# Designing an antibody Fv against a Micrococcales response regulator

The target was a response regulator transcription factor from Micrococcales.

Target sequence: MAAVRSHYEVLPGLTPREREILDHVVAGRTYGEIARTLVVSEKTVGSHISNMLRKTGAANRLDLFRLATRPVDGTPRPSS

Starting Fv, numbered sequentially along each chain: VH: QVQLVQSGAEVKKPGASVKVSCKASGYTFTGYGMHWVRQAPGQGLEWIGKIIPYNGRTHFNQKFEDRATLTVDRSTSTVYMELSSLRSEDTAVYYCAKEDERGMLYWGQGTTVTVSS VL: DIQMTQSPSSLSASVGDRVTITCRTSGNDYNWIAWYQQKPGKAPKLLIYNDDNLADAVPSRFSGSGSGTDYTLTISSLQPEDFATYYCQHLGSNYSTFGGGTKVEIK

Predicted complex (target, then binder):
Amino acid sequence: MAAVRSHYEVLPGLTPREREILDHVVAGRTYGEIARTLVVSEKTVGSHISNMLRKTGAANRLDLFRLATRPVDGTPRPSS
Amino acid sequence: QVQLVQSGAEVKKPGASVKVSCKASGYTFTGYGMHWVRQAPGQGLEWIGKIIPYNGRTHFNQKFEDRATLTVDRSTSTVYMELSSLRSEDTAVYYCAKEDERGMLYWGQGTTVTVSS
Amino acid sequence: DIQMTQSPSSLSASVGDRVTITCRTSGNDYNWIAWYQQKPGKAPKLLIYNDDNLADAVPSRFSGSGSGTDYTLTISSLQPEDFATYYCQHLGSNYSTFGGGTKVEIK
Repeated sequence: MAAVRSHYEVLPGLTPREREILDHVVAGRTYGEIARTLVVSEKTVGSHISNMLRKTGAANRLDLFRLATRPVDGTPRPSS
Repeated sequence: QVQLVQSGAEVKKPGASVKVSCKASGYTFTGYGMHWVRQAPGQGLEWIGKIIPYNGRTHFNQKFEDRATLTVDRSTSTVYMELSSLRSEDTAVYYCAKEDERGMLYWGQGTTVTVSS
Repeated sequence: DIQMTQSPSSLSASVGDRVTITCRTSGNDYNWIAWYQQKPGKAPKLLIYNDDNLADAVPSRFSGSGSGTDYTLTISSLQPEDFATYYCQHLGSNYSTFGGGTKVEIK
């Protein structure tokens, strides 16, 4: 949980809604499951995911998952 | 406020290369993609490609994939577009444009590239 | 790859006219359509994003509509400053394509 949330903090430019949907993507939920949970259409979920692919340069949903779930395995946080 | 300032006009011979810069300011540079679009005289807009400054990933219009290179210098918040093996058809105004939630809202001033013998 | 067919390529209209420009895509995905206005010697200006959202400071006489593969830009009452070239754009995840443009000229 903490490592996942910490990791997607390095994907700047995502909106709060996109970050919310990203949490569901990382949890392995389908578009339908996400849509039901957020009370939106699957088209709306698909649009948000497509925006995330565009913003991150991820080639597809699997690549987006990989970008969002790269481990923070003891690597120190960059100093500000 | 967001600003994109491009390098100046270029005159090149066929077969040469050109490298156009786009310096960004007024936002978190690594947070948003940068697109390149060109427009030949009297013609429409043509998308060349984009680069994601955060991770350096690029995507190109297939037409340009073999000749275009996009790079970033994060320390200067600058994106570069290089087009090689220039032809007369490459004569155009070249624009950089910042992507955000609204698409390509902010555009550079354009850089005229003229390819002639 | 998504292809964009924009029509008409040009039109003549008078101040006060309702103008409609259409854009057809070769396919439907989760990506959006945007519309731009361009005047000679200037960079394009975003008018409409995400199919039907009006960009900041764009007059309300501009509207976007459509779904699936058919999209329209409408100017409800043409003003003198609206004589320009208009472009639709498919803004995809890994690609983007512009329509061929529509020049709106004074009648």

All structures and binding effects described here, however plausible, were computed rather than measured.

## The heavy-chain loops and CDR-L3

In round 1, H:Y32S and H:E99I in the heavy chain and L:S93Y in the light chain were predicted to impair binding. The mutations removed a ring from CDR-H1 and a charge from CDR-H3, and added a ring to CDR-L3. Neither Fv could be placed reliably on the target, so contacts offered no explanation. The starting design remained the parent, meaning the best design so far.

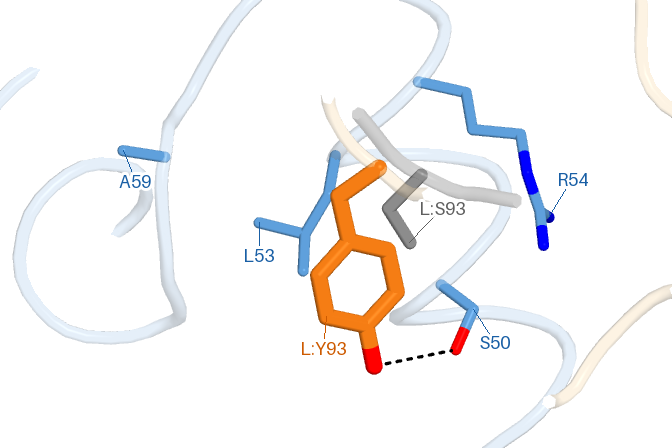
L:S93Y near target Ser50, Leu53 and Arg54, with the old side chain in gray, the new one in orange and target residues in blue. Dashes in these pictures mark polar contacts in a single prediction; the text counts only contacts that most of the models share.

When round 2 introduced H:R57N, H:E101W and L:S93W into the parent, predicted binding declined. Tryptophan can bury a large surface, but adding two while removing two charges produced no dependable pose.

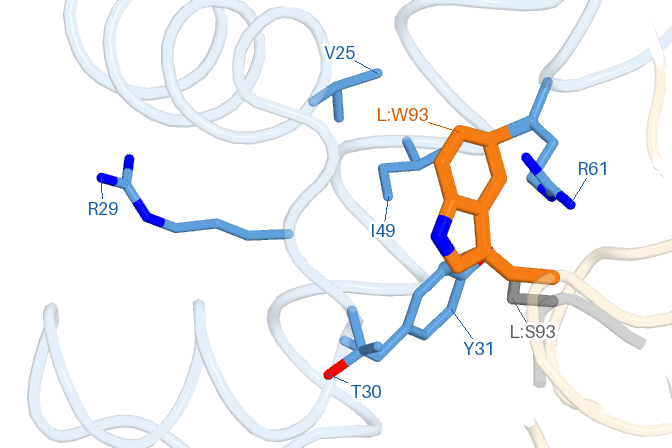
L:S93W near target Arg29, Tyr31 and Ile49, with the parent laid onto the variant's pose.

Round 3's H:I52Q, H:Y54V and H:D100F made the Fv a weaker predicted binder than the parent. CDR-H2 lost hydrophobic bulk and CDR-H3 traded an acid for a ring, while the binding mode stayed unresolved.

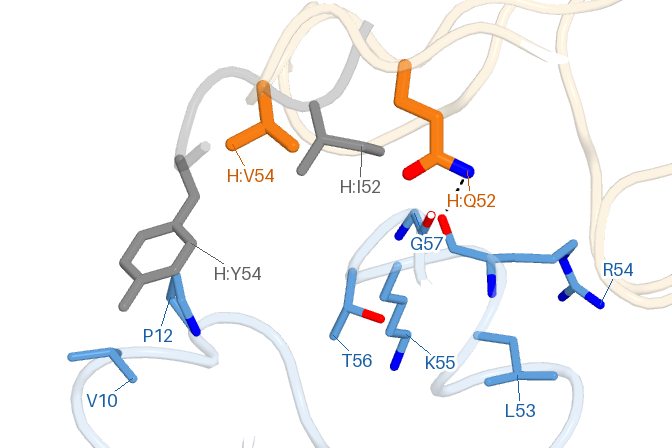
H:I52Q and H:Y54V near target Pro12, Thr56 and Gly57.

In round 4, H:I52E, L:S93Y and L:N94Y were computed to weaken binding. A polar replacement for H:Ile52 and an aromatic one for L:Ser93 again accompanied a decline, though without a trustworthy pose or separate tests neither could be blamed.

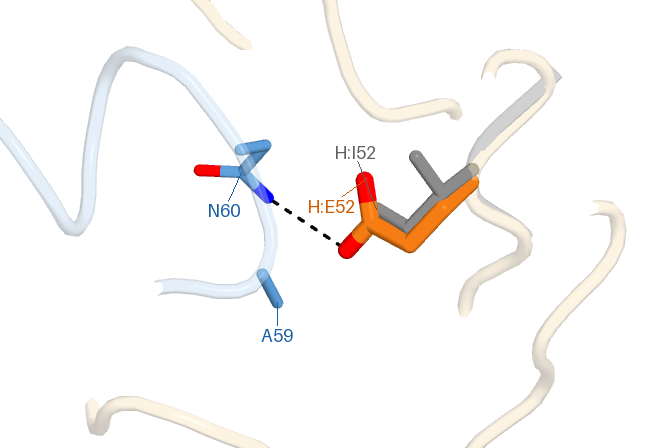
H:I52E near target Ala59 and Asn60, with the parent laid onto the variant's pose.

With H:G31I, H:R57Y and L:N94D introduced in round 5, modelled binding fell. Removing an arginine and adding an aspartate made the Fv more negative, but its placement was too uncertain to show whether that mattered.

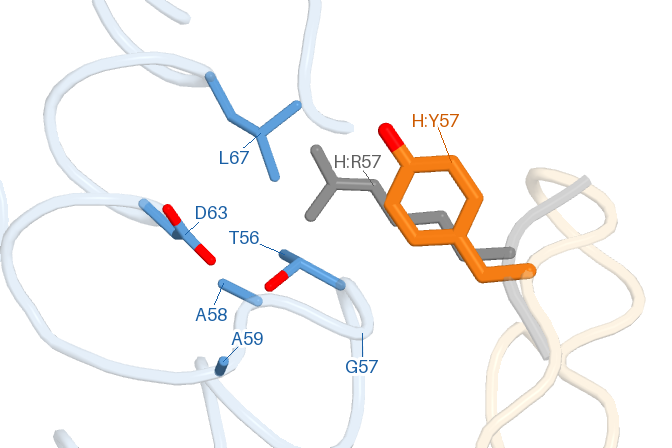
H:R57Y near target Gly57, Asp63 and Leu67.

Round 6's H:Y54R and H:E99R were predicted to leave the Fv less potent at binding than the parent. This shift toward positive charge also yielded no clear interface, and the starting design was kept.

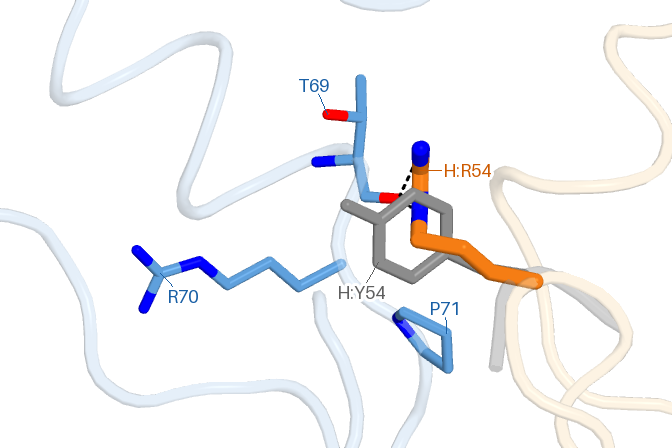
H:Y54R near target Thr69, Arg70 and Pro71, with the parent laid onto the variant's pose.

In round 7, H:G31D, H:Y32G and L:S93A made little difference to predicted binding. The set containing a small alanine at L:93 fared better than those with rings there, but the pose remained undefined and the mutations were not kept.

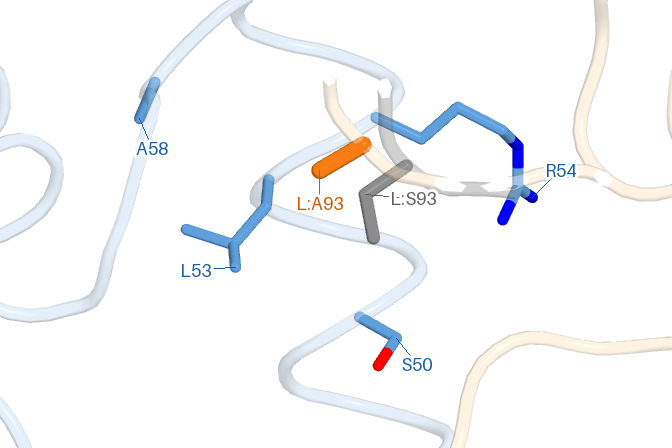
L:S93A near target Ser50, Leu53 and Arg54.

## CDR-H1 and CDR-L1

When round 8 brought H:Y32G, H:G33P and L:N31D into the parent, predicted binding improved. A credible pose emerged, with H:Pro33 resting against target Lys55 and L:Asp31 hydrogen bonding to target Ser50. H:Gly32 made no consistent contact. Proline may have stiffened CDR-H1, and a carboxylate is a good acceptor for a serine hydroxyl, but their contributions could not be separated. All three mutations were carried forward.

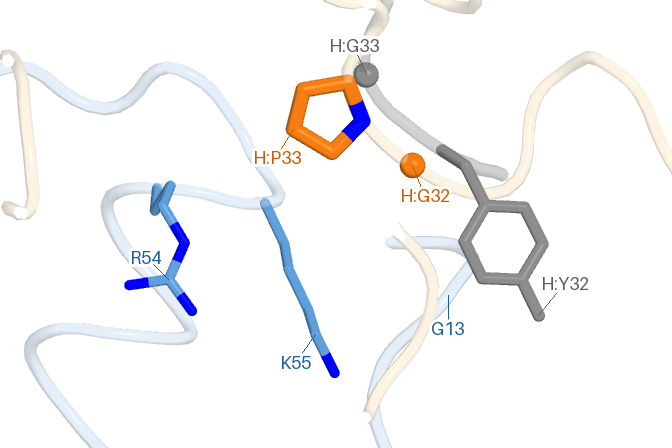
H:G33P and H:Y32G near target Gly13, Arg54 and Lys55.

Round 9's H:E101Y, L:D31F and L:W32Y were predicted to render the Fv far less potent at binding than its new parent. In the parent, H:Glu101 lay against target Thr15, L:Asp31 bonded to target Ser50, and L:Trp32 hydrogen bonded to target Ser47 and Asn51 while packing against the latter. The variant had no reliable pose and was dropped. Phenylalanine cannot replace aspartate's side-chain hydrogen bond, which was one plausible cause.

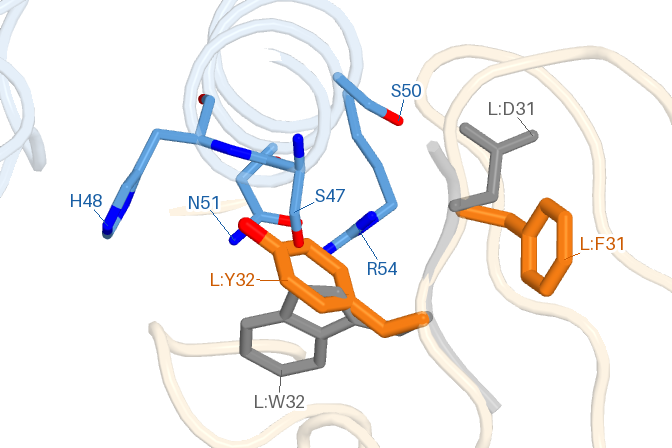
L:W32Y and L:D31F near target Ser47, Ser50 and Asn51, with the variant laid onto the parent's pose.

In round 10, H:G31D, H:Y54R and L:Y30W were computed to impair binding. H:Asp31 packed against target Gly13, which glycine had only grazed, but H:Arg54 kept tyrosine's contact with target Pro12 while losing Thr56. L:Trp30 retained the backbone hydrogen bond to target Ser47 and the packing against target Tyr31 and Gly46, yet leaned on Ser47 in place of Lys43. Tyrosine may have fitted both sites better, and the parent stayed.

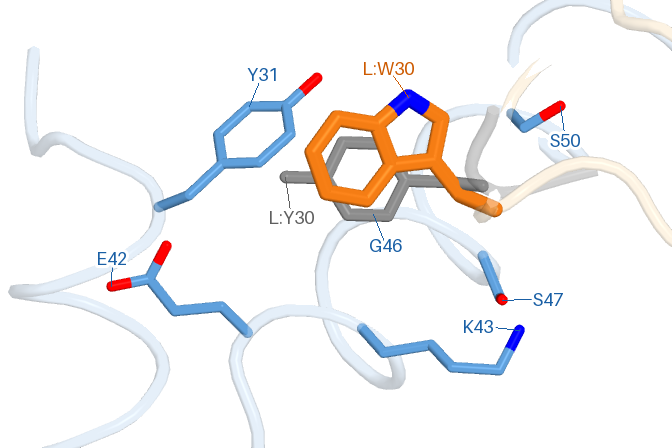
L:Y30W near target Tyr31, Lys43, Gly46 and Ser47.

## CDR-H3 and the surrounding loops

Once H:E101D, H:L105A and L:W32V were introduced in round 11, computed binding improved, and this variant became the parent. H:Asp101 lay against target Thr15 as glutamate had, and H:105 had no stable target contact before or after. L:Val32 gave up tryptophan's hydrogen bonds and only brushed target Ser47, Asn51 and Arg54. The contacts did not explain the gain, although smaller side chains may have let neighbouring loops settle.

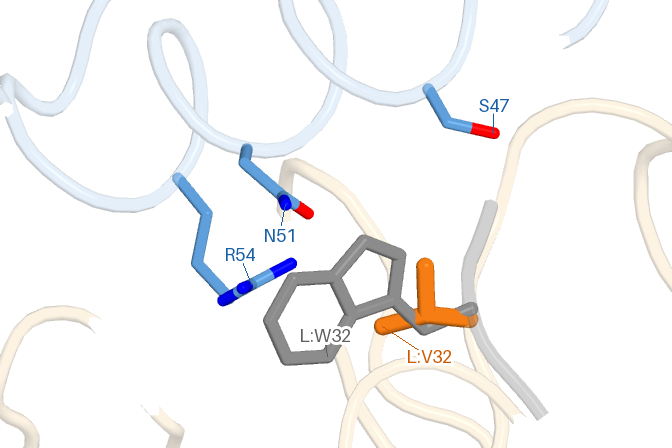
L:W32V near target Ser47, Asn51 and Arg54.

Round 12's H:P33K and H:D101E made the Fv a far weaker predicted binder than the parent. H:Pro33 had touched target Lys55 and H:Asp101 target Thr15, whereas the variant could not be placed with confidence and was discarded. Glutamate at H:101 had been compatible with a defined pose in round 8, so suspicion fell mainly on the lysine, which removed proline's rigidity and put a positive charge near target Arg54 and Lys55.

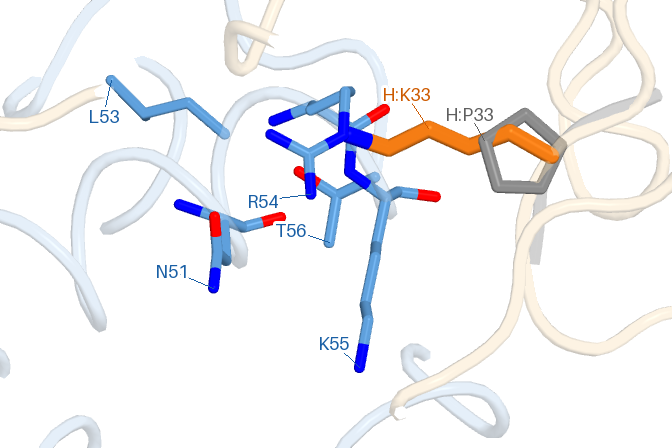
H:P33K near target Arg54 and Lys55, with the variant laid onto the parent's pose.

In round 13, H:K50Q and L:D29P were predicted to improve binding, and both were kept. H:Lys50 had packed against target Arg54 and hydrogen bonded to its backbone, while glutamine hardly reached it. L:Pro29 preserved a backbone hydrogen bond to target Lys43. Elsewhere, H:Pro33 moved its contact from target Lys55 to Arg54, the L:Asp31 backbone gained a hydrogen bond to target Lys43, and L:Asn50 gained one to target Asn51. Less positive charge beside the arginine, a stiffer CDR-L1, or both could have accounted for the gain.

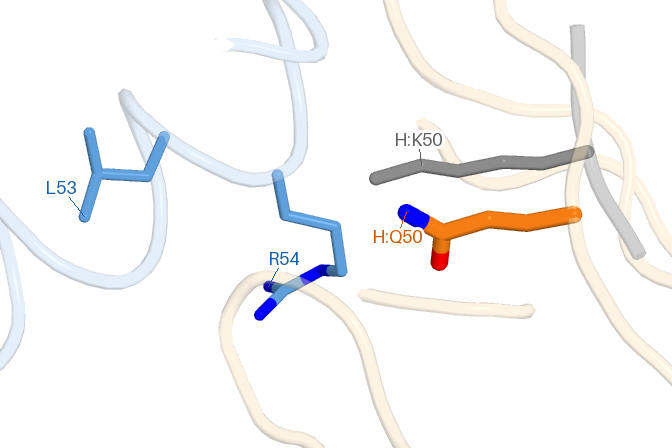
H:K50Q near target Leu53 and Arg54.

## The light-chain loops and the acidic side chains

When round 14 put L:Y30T, L:D31L and L:L91Y into the parent, predicted binding declined steeply. L:Tyr30 and L:Asp31 had together engaged target Tyr31, Lys43, Gly46, Ser47 and Ser50, but their replacements held no lasting contact. L:Tyr91 only skimmed target Arg54, which leucine had held through packing and a backbone hydrogen bond.

The pose also shifted, separating H:Pro33, H:Arg57 and H:Asp101 from target Arg54, Gly57 and Thr15, respectively. New contacts from H:Gly32, H:Tyr54 and L:Asn94 to target Lys55, Leu11 and Gly57 apparently did not compensate. This suggested that the light chain helped position the whole Fv, and the parent was retained.

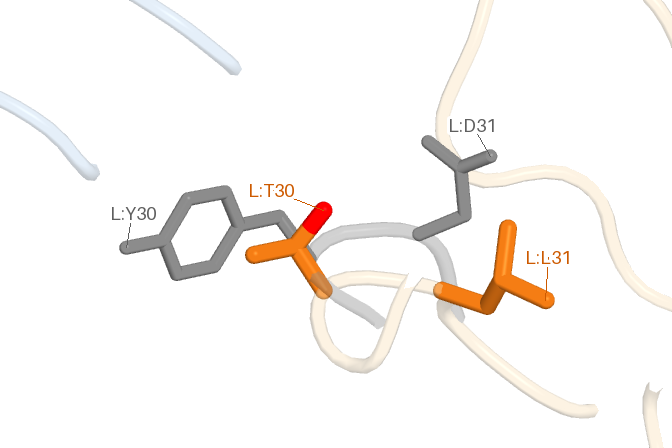
L:Y30T and L:D31L, with the parent laid onto the variant's pose and no target residue close enough to draw.

Round 15's H:D101V and L:D51E were predicted to leave the Fv much less potent at binding than the parent. By then H:Asp101 formed a salt bridge with target Lys55 besides touching Thr15, and L:Asp51 formed one with target Lys43. The variant lacked a convincing pose and was set aside. Valine cannot form a salt bridge, and glutamate's extra length may have misaligned the other one, but neither mutation was tested alone.

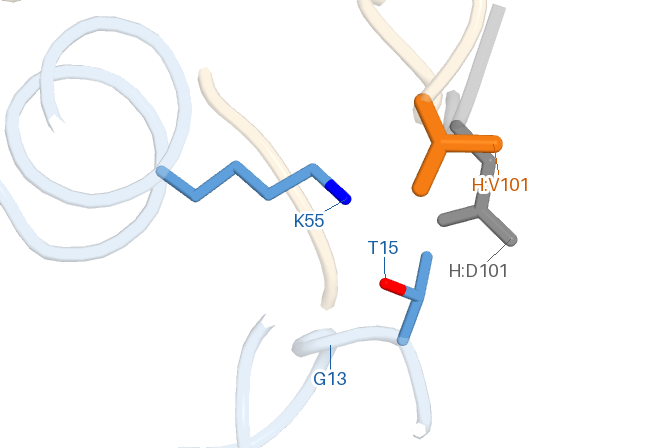
H:D101V near target Gly13, Thr15 and Lys55, with the variant laid onto the parent's pose.

In round 16, H:P33E, L:Y30F and L:D31A severely impaired modelled binding. In the parent, H:Pro33 rested on target Arg54, L:Tyr30 covered target Tyr31, Lys43 and Gly46, and L:Asp31 bonded to target Lys43 and Ser50. No dependable pose survived, even though glutamate could in principle pair with the arginine. Losing the proline ring, the tyrosine hydroxyl or the aspartate carboxylate could each have contributed, and the parent stayed.

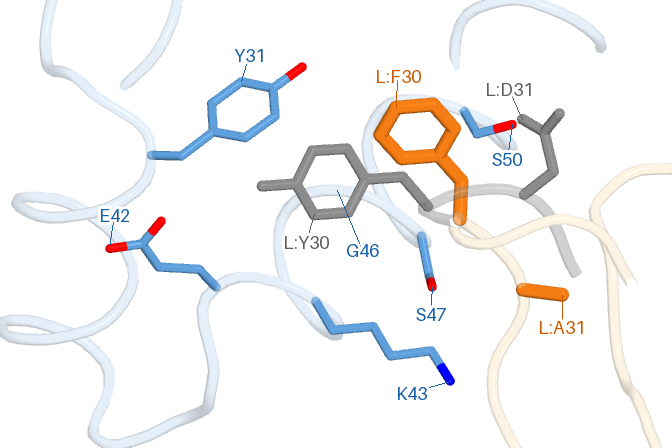
L:Y30F and L:D31A near target Tyr31, Lys43, Ser47 and Ser50.

## The whole interface

The best design came from round 13 and was predicted to bind far better than the start, with moderate confidence in its modelled interface. It carried H:Y32G, H:G33P, H:K50Q, H:E101D, H:L105A, L:D29P, L:N31D and L:W32V.

Final Fv: VH: QVQLVQSGAEVKKPGASVKVSCKASGYTFTGGPMHWVRQAPGQGLEWIGQIIPYNGRTHFNQKFEDRATLTVDRSTSTVYMELSSLRSEDTAVYYCAKEDDRGMAYWGQGTTVTVSS VL: DIQMTQSPSSLSASVGDRVTITCRTSGNPYDVIAWYQQKPGKAPKLLIYNDDNLADAVPSRFSGSGSGTDYTLTISSLQPEDFATYYCQHLGSNYSTFGGGTKVEIK

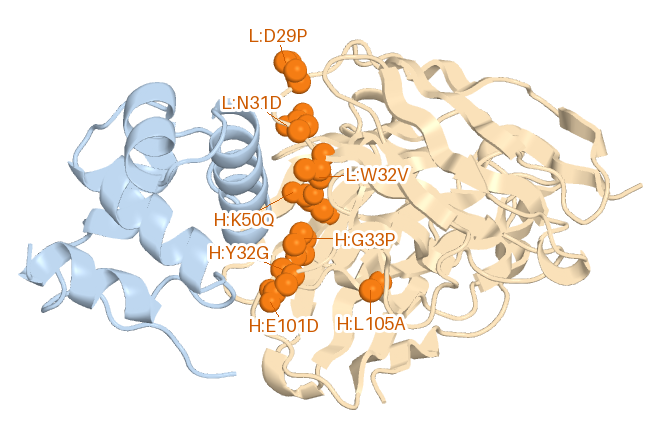
The final complex, with the target in pale blue, the Fv in pale orange and side chains that differ from the start as orange spheres.

The predictions favored acidic side chains facing the target's basic residues: L:Asp51 for Lys43, H:Glu99 for Arg54 and H:Asp101 for Lys55. Target Arg54 was further held by nonpolar packing from H:Pro33 and L:Leu91 and by the backbones of L:Leu91 and L:Gly92, while the small L:Ser93 lay against target Leu53.

Along the target helix from Lys43 to Asn51, they favored proline at L:29, a tyrosine ring at L:30, and short hydrogen-bonding side chains at L:Asp31 and L:Asn50. In CDR-H2, the hydrophobic H:Ile52, the polar H:Asn55 and the ring of H:His59 gathered around target Thr56 and Gly57. The aromatic H:Tyr54 met target Pro12, and the basic H:Arg57 paired with target Asp63.

The predictions disfavored sets that put nonpolar residues at L:31 or H:101, charges at H:33, polar residues at H:52 or rings at L:93, and those that replaced L:Tyr30, H:Tyr54 or H:Arg57. Because every round combined mutations, these preferences remained inferences. Overall, the predictions favored compact side chains, well-placed acids and proline-stiffened loops over added aromatic bulk.